Nanobody design against a DUF3601 domain-containing protein

The target is a DUF3601 domain-containing protein from Bacillota.

Target sequence: MTGPKKIGFWSDLKAENIGKQRGFLYNGHKYRVIKDFIDYDGTTHNKGEVWTFLAYSFNYYDNGLQWFITFDGDEEWSIPLFLDDMEQQDIDSHPEVYIEVYN

Starting nanobody, numbered sequentially along the chain: QVQLAETGGGLVQPGGARTLSCAASESISSFVAIGWYRQAPGKPRELVAEIRSDGTIDYGDSLKGRFTISRDNAANTVNLQMNNLAPEDTALYYCNANPYKKGFWRDYWGQGTQVTVSS

Co-folded model of the target and the binder:
């Protein structure tokens, strides 16, 4: 996990590979981790972690996926996932196993 | 693997001026952002100034126009001109760069250069 940056640092970039919605991940919606996972930077995201989804970046040439999130609305973080890794591909393909909508 | 080398730190008197320079190991023209953060003892790291790829410049809220950031794409450097320095500006100053590399938006840090404003 990379950051922090000012809110919008990555999520407001005007690049073609940035999107505001991916699967059940919507801009401005909150999510909770329900199964531990390790991101591409080696950071463990433990069960009970809560954040707001802002945007994603995806590059199909290199299979690089990033979730851009905020814990508090003030700072932005990046959660990198490498989709050539089977576990990290599973996180993107079946996100409901790892995260849930948080109210 | 972007390497960032900060220079220009040192001891300076109150009211003095100093220029910090950051040399990047590769072209900075395509970076999302390049700039400066600082950290004083016992305080969180804070933004000083950054230049984004679209030319937008952001300054930290506490600087009151005393600092100016510029970049030299031909030299792969980013410079921070600091004027009217005060003891509150004493900190470790870090260069920070954000390239897009191998499918990911990256975040690289230099080792920092110390600026000390003497009482």
């Amino acid at each position: 996990m990379t950051g922090p940056k000012k809110i919008g640092f990555w999520s407001d970039l005007k690049a073609e590979n940035i999107g505001k919605q991916r699967g059940f991940l919507y801009n401005g919606h909150k999510y909770r981790v329900i199964k531990d996972f390790i991101d591409y930077d080696g950071t463990t995201h433990n069960k009970g972690e809560v954040w707001t989804f802002l945007a994603y970046s995806f590059n199909y040439y290199d299979n690089g996926l990033q979730w851009f999130i905020t814990f508090d609305g003030d700072e932005e973080w990046s959660i990198p996932l490498f989709l050539d890794d089977m576990e990290q591909q599973d996180i993107d393909s079946h996100p409901e196993v790892y995260i849930e909508v948080y109210n | 693997q972007v390497q960032l080398a900060e220079t220009g730190g040192g001891l300076v008197q109150p009211g003095g001026a100093r220029t910090l320079s950051c040399a990047a190991s590769e072209s900075i023209s395509s970076f999302v952002a390049i700039g400066w953060y600082r950290q004083a003892p016992g305080k969180p790291r804070e933004l000083v100034a950054e230049i984004r790829s679209d030319g937008t410049i952001d300054y930290g809220d506490s600087l009151k126009g005393r600092f100016t950031i510029s970049r030299d794409n031909a030299a792969n450097t980013v410079n921070l001109q600091m004027n009217n320095l005060a003891p509150e500006d004493t900190a470790l100053y870090y260069c920070n760069a954000n390239p897009y590399k191998k499918g990911f938006w990256r975040d690289y840090w230099g080792q920092g250069t110390q600026v000390t404003v003497s009482s």

All structures and shifts in binding described here are computed predictions, not measurements.

Trial 1 makes R52V and N98F in the binder. Both original residues lie against target Phe9, and Arg52 also hydrogen-bonds to its backbone. Predicted binding drops sharply relative to the starting design, which remains the incumbent. Val52 makes no lasting contact, while Phe98 reaches target Phe9, Trp10 and Leu13. The pose shifts and binder Trp105 loses target Trp10, Leu13 and Ala15, so the new ring may compete for its space.

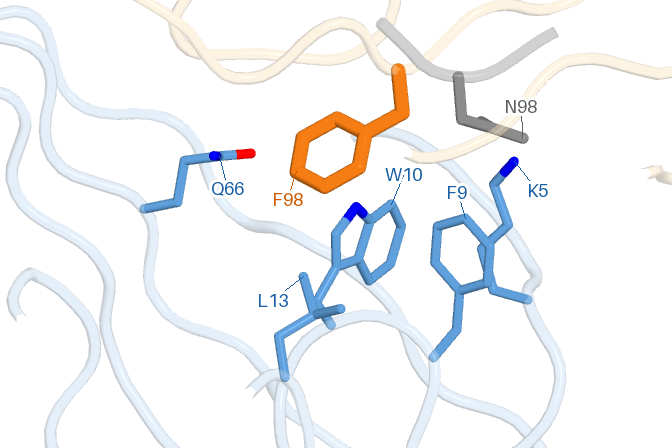
N98F beside target Phe9, Trp10 and Leu13, with the old side chain gray, the new one orange and target residues blue. Throughout, dashed lines are the polar contacts of just the one model drawn; only those that persist from model to model count as bonds in the text.

Trial 2 pairs K102R with W105L in CDR3. Lys102 grazes target Asp62. Trp105 sits among target Trp10, Leu13, Ala15, Ile18, Gln66 and Phe68 and hydrogen-bonds to Ser57. The variant is predicted to lower affinity greatly. Arg102 stays peripheral, the pose moves, and Leu105 keeps only target Trp10 and a backbone hydrogen bond to Gln66. Leucine probably underfills this largely hydrophobic pocket.

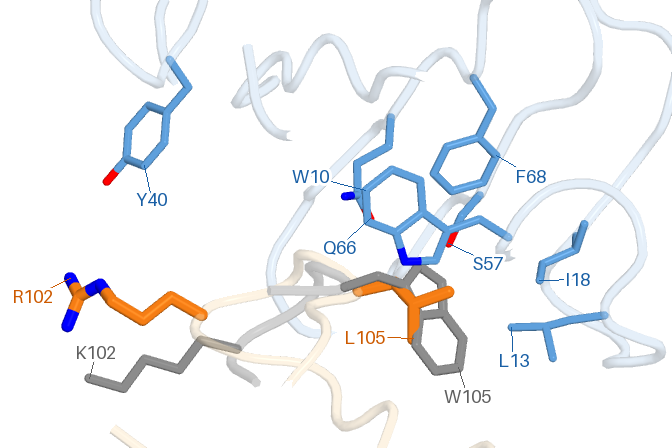
W105L and K102R with target Trp10, Tyr40, Gln66 and Phe68.

Trial 3 combines N98A and K102R, replacing residues that meet target Phe9 and, faintly, Asp62. Computed binding is much weaker. The binder cannot be placed reliably, so no contacts explain the loss.

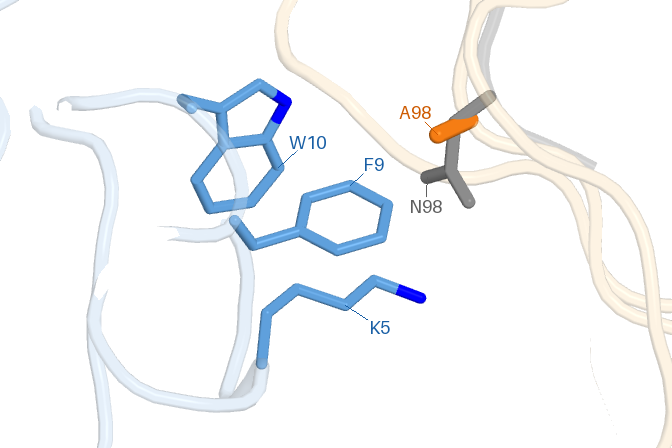
N98A, overlaid on the earlier pose, near target Lys5, Phe9 and Trp10.

Trial 4 makes D58E and W105T. Asp58 in CDR2 forms a salt bridge with target Lys6, and Trp105 fills the pocket. The variant is expected to bind far less tightly than the incumbent. Its pose is uncertain, but a small polar threonine would plausibly leave the pocket mostly empty.

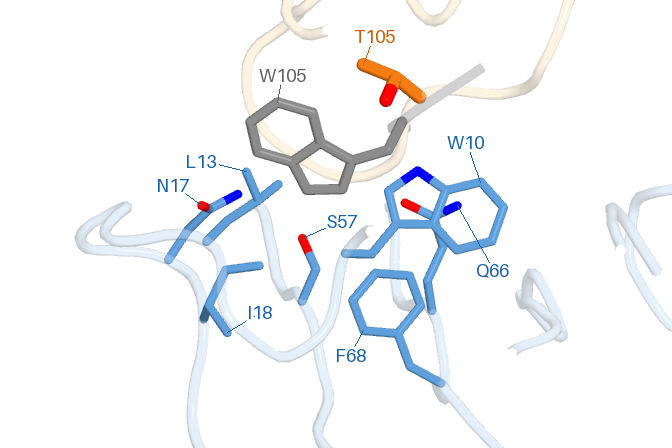
W105T, overlaid on the earlier pose, among target Trp10, Leu13, Ile18 and Phe68.

Trial 5 introduces F31L and W105F. Phe31 in CDR1 has no consistent partner, whereas Trp105 has its pocket contacts and the bond to target Ser57. Predicted binding improves, and both changes carry forward. Leu31 also lacks a partner. Phe105 gives up that bond and target Ala15 but retains the other pocket contacts, suggesting that one aromatic ring is enough. The effects of the two changes cannot be separated.

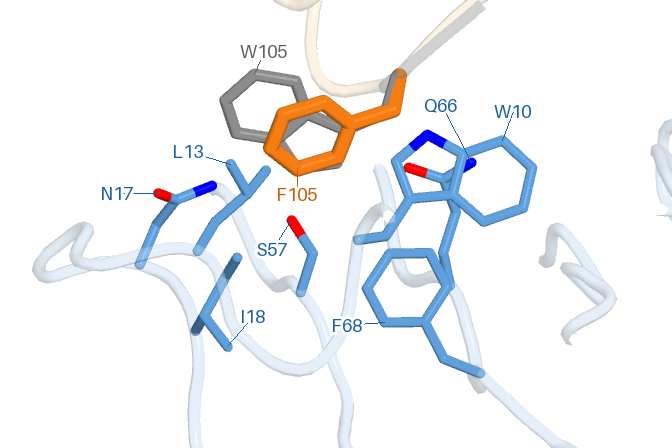
W105F among target Trp10, Leu13, Ile18, Ser57 and Phe68.

Trial 6 makes Y100P and F105L. Tyr100 hydrogen-bonds to target Asn17 and Asn59, and Phe105 occupies the pocket. Once these changes are introduced, the modelled interaction weakens greatly, and no dependable pose emerges. Proline lacks the hydroxyl and may distort CDR3, while leucine again takes the ring out of the pocket.

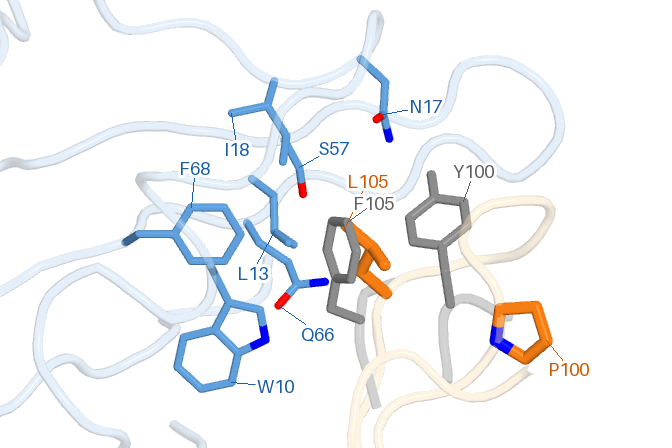
F105L and Y100P with target Trp10, Asn17, Ile18 and Phe68.

Trial 7 combines G103F and F104Y. The Gly103 backbone hydrogen-bonds to target Asp62, and Phe104 rests in a second pocket formed by target Tyr40, Gly64, Gln66, Pro80, Leu81 and Phe82. Predicted binding falls far below the incumbent's, with the placement unresolved. Replacing glycine may disturb the loop's turn, and the added hydroxyl may suit the second pocket poorly.

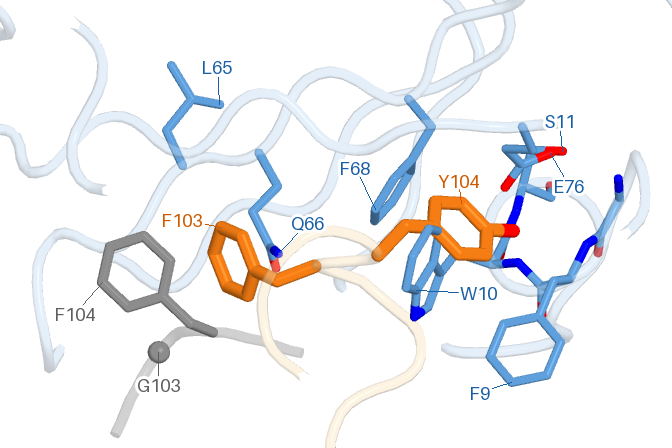
F104Y and G103F, overlaid on the earlier pose, with target Phe9, Trp10, Leu65 and Gln66.

Trial 8 makes A33G and F105Y. Ala33 in CDR1 touches target Phe9, and Phe105 sits in the pocket by target Trp10. The variant is predicted to enhance affinity and becomes the incumbent. Tyr105 keeps the ring's contacts and adds a hydrogen bond to target Asn17, a plausible source of the gain. Gly33 only brushes Phe9, though it may also contribute. Elsewhere, binder Glu50 gains a salt bridge to target Lys5, and binder Asp58 loses its bridge to Lys6.

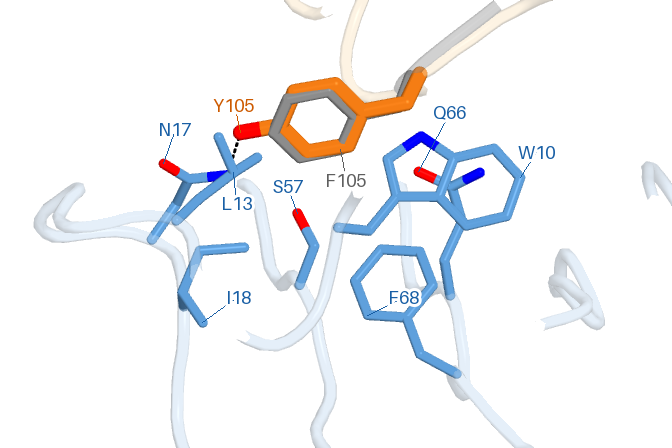
F105Y with target Trp10, Asn17, Ser57 and Phe68.

Trial 9 pairs R52K with N96F. Arg52 leans on target Phe9, and Asn96 hydrogen-bonds to target Lys5. Computed binding is much weaker. Lys52 still meets Phe9, but Phe96 scarcely reaches Lys5. The binder's Glu50 bridge disappears as its Asp58 bridge returns. A phenyl ring cannot replace the amide's hydrogen bond, which probably leaves target Lys5 short of polar partners.

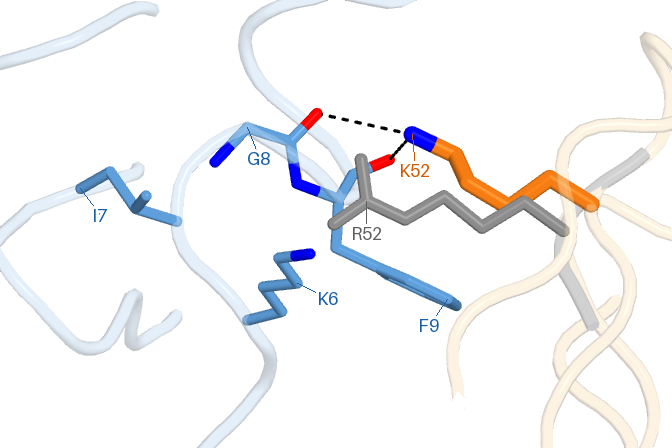
R52K beside target Lys6, Ile7, Gly8 and Phe9.

Trial 10 makes R52H and N98Q, at two positions that touch target Phe9. This variant is expected to bind far less tightly than the incumbent. Both new residues still touch Phe9, His52 hydrogen-bonds to its backbone, and Gln98 also reaches target Lys5. The contacts do not account for the loss.

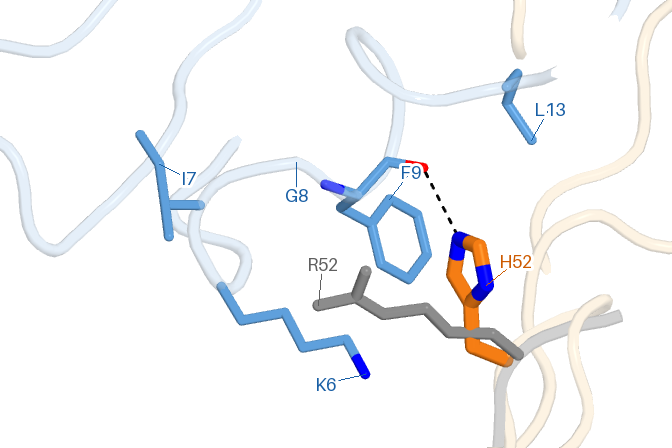
R52H beside target Gly8, Phe9 and Leu13.

Trial 11 introduces Y100T and Y105N. Tyr100 touches and hydrogen-bonds to target Asn59, while Tyr105 fills its pocket and bonds to target Asn17. Predicted binding worsens severely, and the pose is undetermined. Both replacements remain polar, which suggests that hydrogen-bonding groups cannot make up for the reach and surface of the rings.

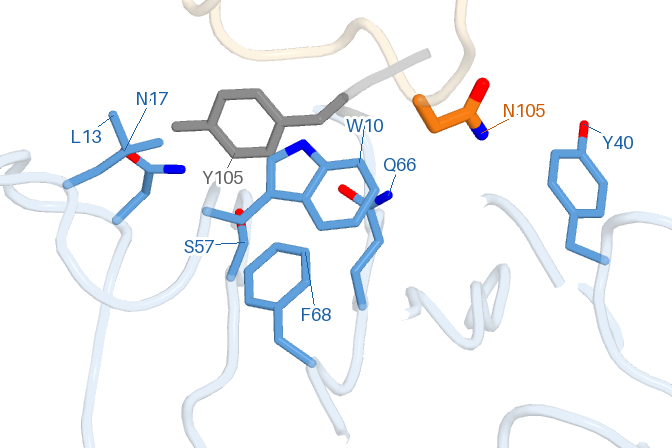
Y105N, overlaid on the earlier pose, among target Trp10, Asn17, Gln66 and Phe68.

Trial 12 makes Y59D and D107E. Tyr59 in CDR2 skims target Lys6, and Asp107 in CDR3 touches target Thr2. With these changes the modelled interaction strengthens, and both are kept. Glu107 retains Thr2 and forms a salt bridge with target Lys5, which Asp107 makes in the starting design but lacks going into this trial. The longer side chain may reach the lysine more easily. Asp59 hardly contacts Lys6, although its negative charge could help near the two lysines.

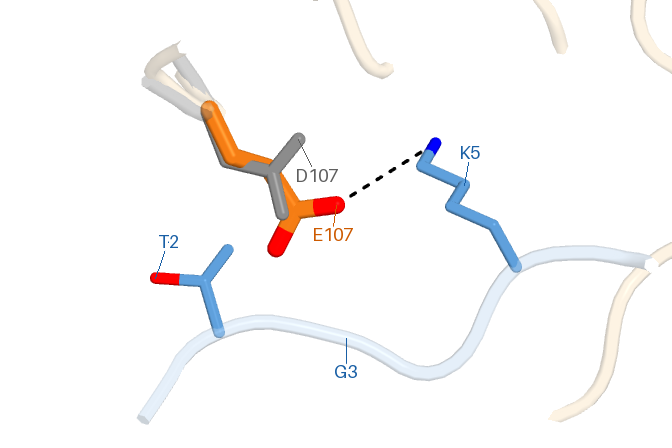
D107E beside target Thr2, Gly3 and Lys5.

Trial 13 combines G103P and E107D. Gly103 bonds through its backbone to target Asp62, and Glu107 engages target Thr2 and Lys5. Predicted binding is down steeply from the incumbent. The binder docks differently, with Pro103 against target Glu16 and Asp107 just reaching target Gln66. Since earlier designs hold the usual pose with Asp107, the likelier cause is proline, which restricts the backbone and has no amide hydrogen.

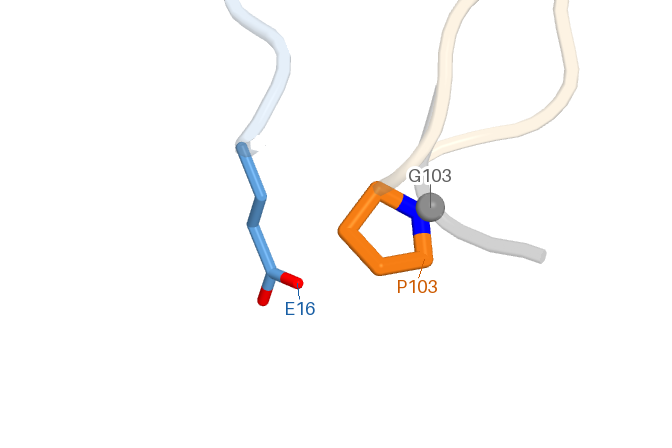
G103P beside target Glu16, with the old binder overlaid on the new pose.

Trial 14 makes R52M and F104W. Arg52 now hydrogen-bonds to the backbone of target Gly8 and touches Phe9, while Phe104 fills the second pocket. The variant is predicted to lower affinity. Trp104 meets the same target residues as phenylalanine. Met52 keeps Phe9 without the hydrogen bond, and some binder packing around target Lys5 and Lys6 is lost. These losses may explain the decline, though the larger ring could also carry a cost.

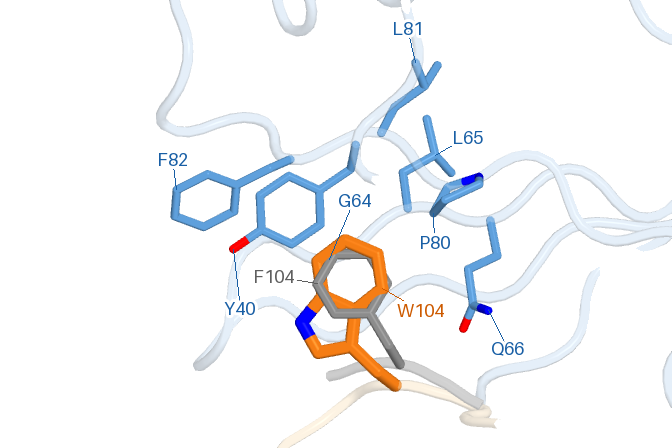
F104W among target Tyr40, Gln66, Pro80 and Phe82.

Trial 15 introduces F104L and Y105S, replacing the rings in the target's Tyr40 and Trp10 pockets. Computed binding is much weaker. Leu104 retains only target Tyr40, Gly64 and Phe82, and Ser105 makes just a hydrogen bond to target Gln66. Binder Tyr100 and Glu107 also lose their polar links to the target. Poor filling of both pockets is the likely reason.

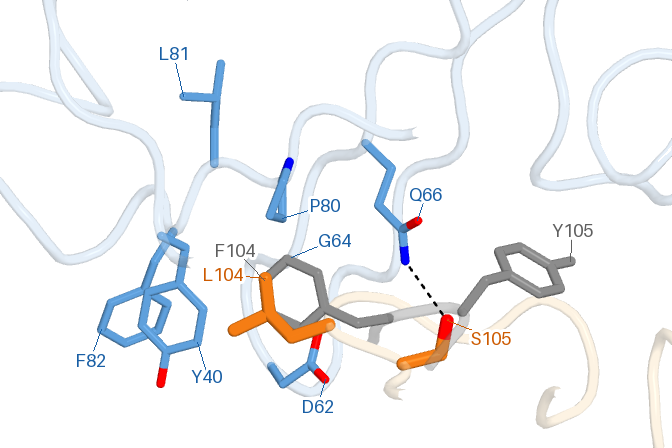
F104L and Y105S with target Tyr40, Gly64, Gln66 and Phe82.

Trial 16 makes R52N and D58E in CDR2. Arg52 contacts target Gly8 and Phe9, and Asp58 lies against target Lys6. The variant is expected to bind less tightly than the incumbent. Asn52 seems too short, losing the Gly8 bond and most of the contact with Phe9. Glu58 gains a salt bridge to Lys6, but binder Asp61 loses its own, so the lysine may simply trade partners.

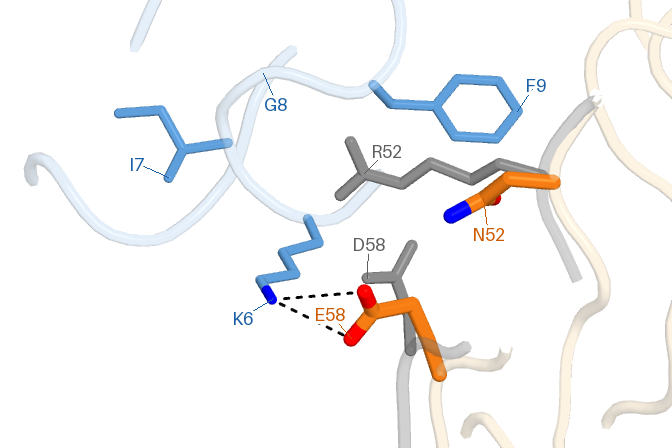
R52N and D58E beside target Lys6, Gly8 and Phe9.

Trial 17 pairs G33L with N98H. Gly33 lightly touches target Phe9, while Asn98 rests against it and hydrogen-bonds to target Lys5. Predicted binding worsens greatly. Leu33 reaches target Phe9 and Leu13, but binder Val32 loses Phe9. His98 touches Lys5 and Phe9 without the hydrogen bond. The extra bulk may crowd an already fitted surface.

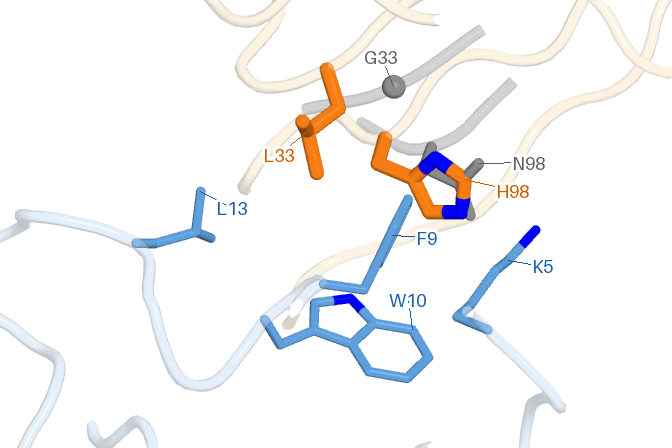
N98H and G33L with target Lys5, Phe9, Trp10 and Leu13.

Trial 18 makes V32S and R52E. Val32 in CDR1 covers target Phe9 and Leu13, and Arg52 engages target Gly8 and Phe9. Once both are introduced, the modelled interaction weakens sharply. Ser32 has no stable contact, and Glu52 touches Phe9 but loses the backbone bond. Removing a hydrophobic contact and a hydrogen-bond donor together probably explains the result.

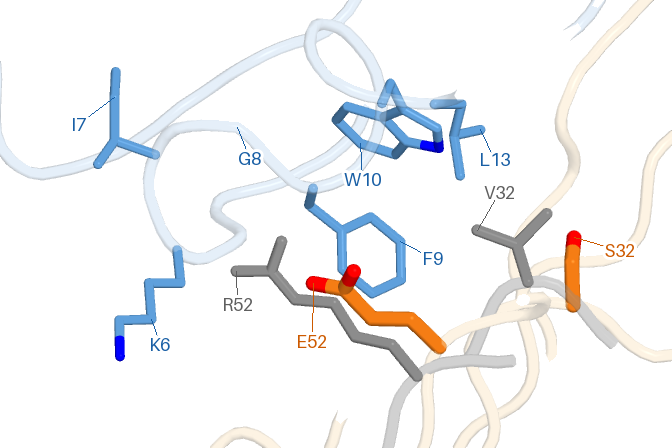
R52E and V32S with target Gly8, Phe9 and Leu13.

The best design overall is the incumbent from trial 12, which is predicted to bind far better than the start. Relative to the starting sequence it carries F31L, A33G, Y59D, W105Y and D107E.

Final sequence: QVQLAETGGGLVQPGGARTLSCAASESISSLVGIGWYRQAPGKPRELVAEIRSDGTIDDGDSLKGRFTISRDNAANTVNLQMNNLAPEDTALYYCNANPYKKGFYREYWGQGTQVTVSS

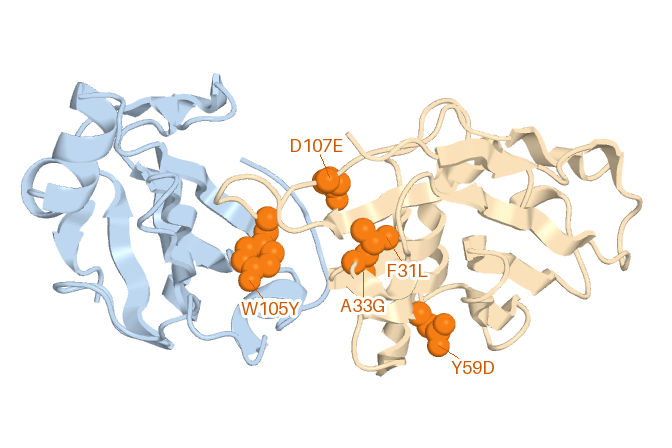
The final complex, with the target pale blue, the binder pale orange and the side chains that differ from the start as orange spheres.

The predictions favor a binder with adjacent aromatic residues in CDR3. Phe104 fills the pocket around target Tyr40 and Phe82. Tyr105 fills the one around target Trp10 and Phe68, and hydrogen-bonds to Asn17. Tryptophan and phenylalanine also fit at 105, whereas every variant without a ring there fares much worse. Nearby, the favored loop keeps a flexible Gly103 next to target Asp62 and Tyr100 bonded to target Asn59.

Around target Phe9, the predictions favor hydrophobic Val32, a small residue at 33, compact Asn98 and Arg52, which offers both packing and a hydrogen bond to the target backbone. The target's lysines call for polar and acidic partners: binder Tyr37, Glu50, Asn96, Asn98 and Glu107 for Lys5, and binder Asp58 and Asp61 for Lys6. Because the changes come in pairs, these single-position preferences are inferences. Within that limit, the predictions argue against shrinking either aromatic anchor, putting proline at 100 or 103, adding bulk at 33, 96, 98 or 103, and replacing Arg52.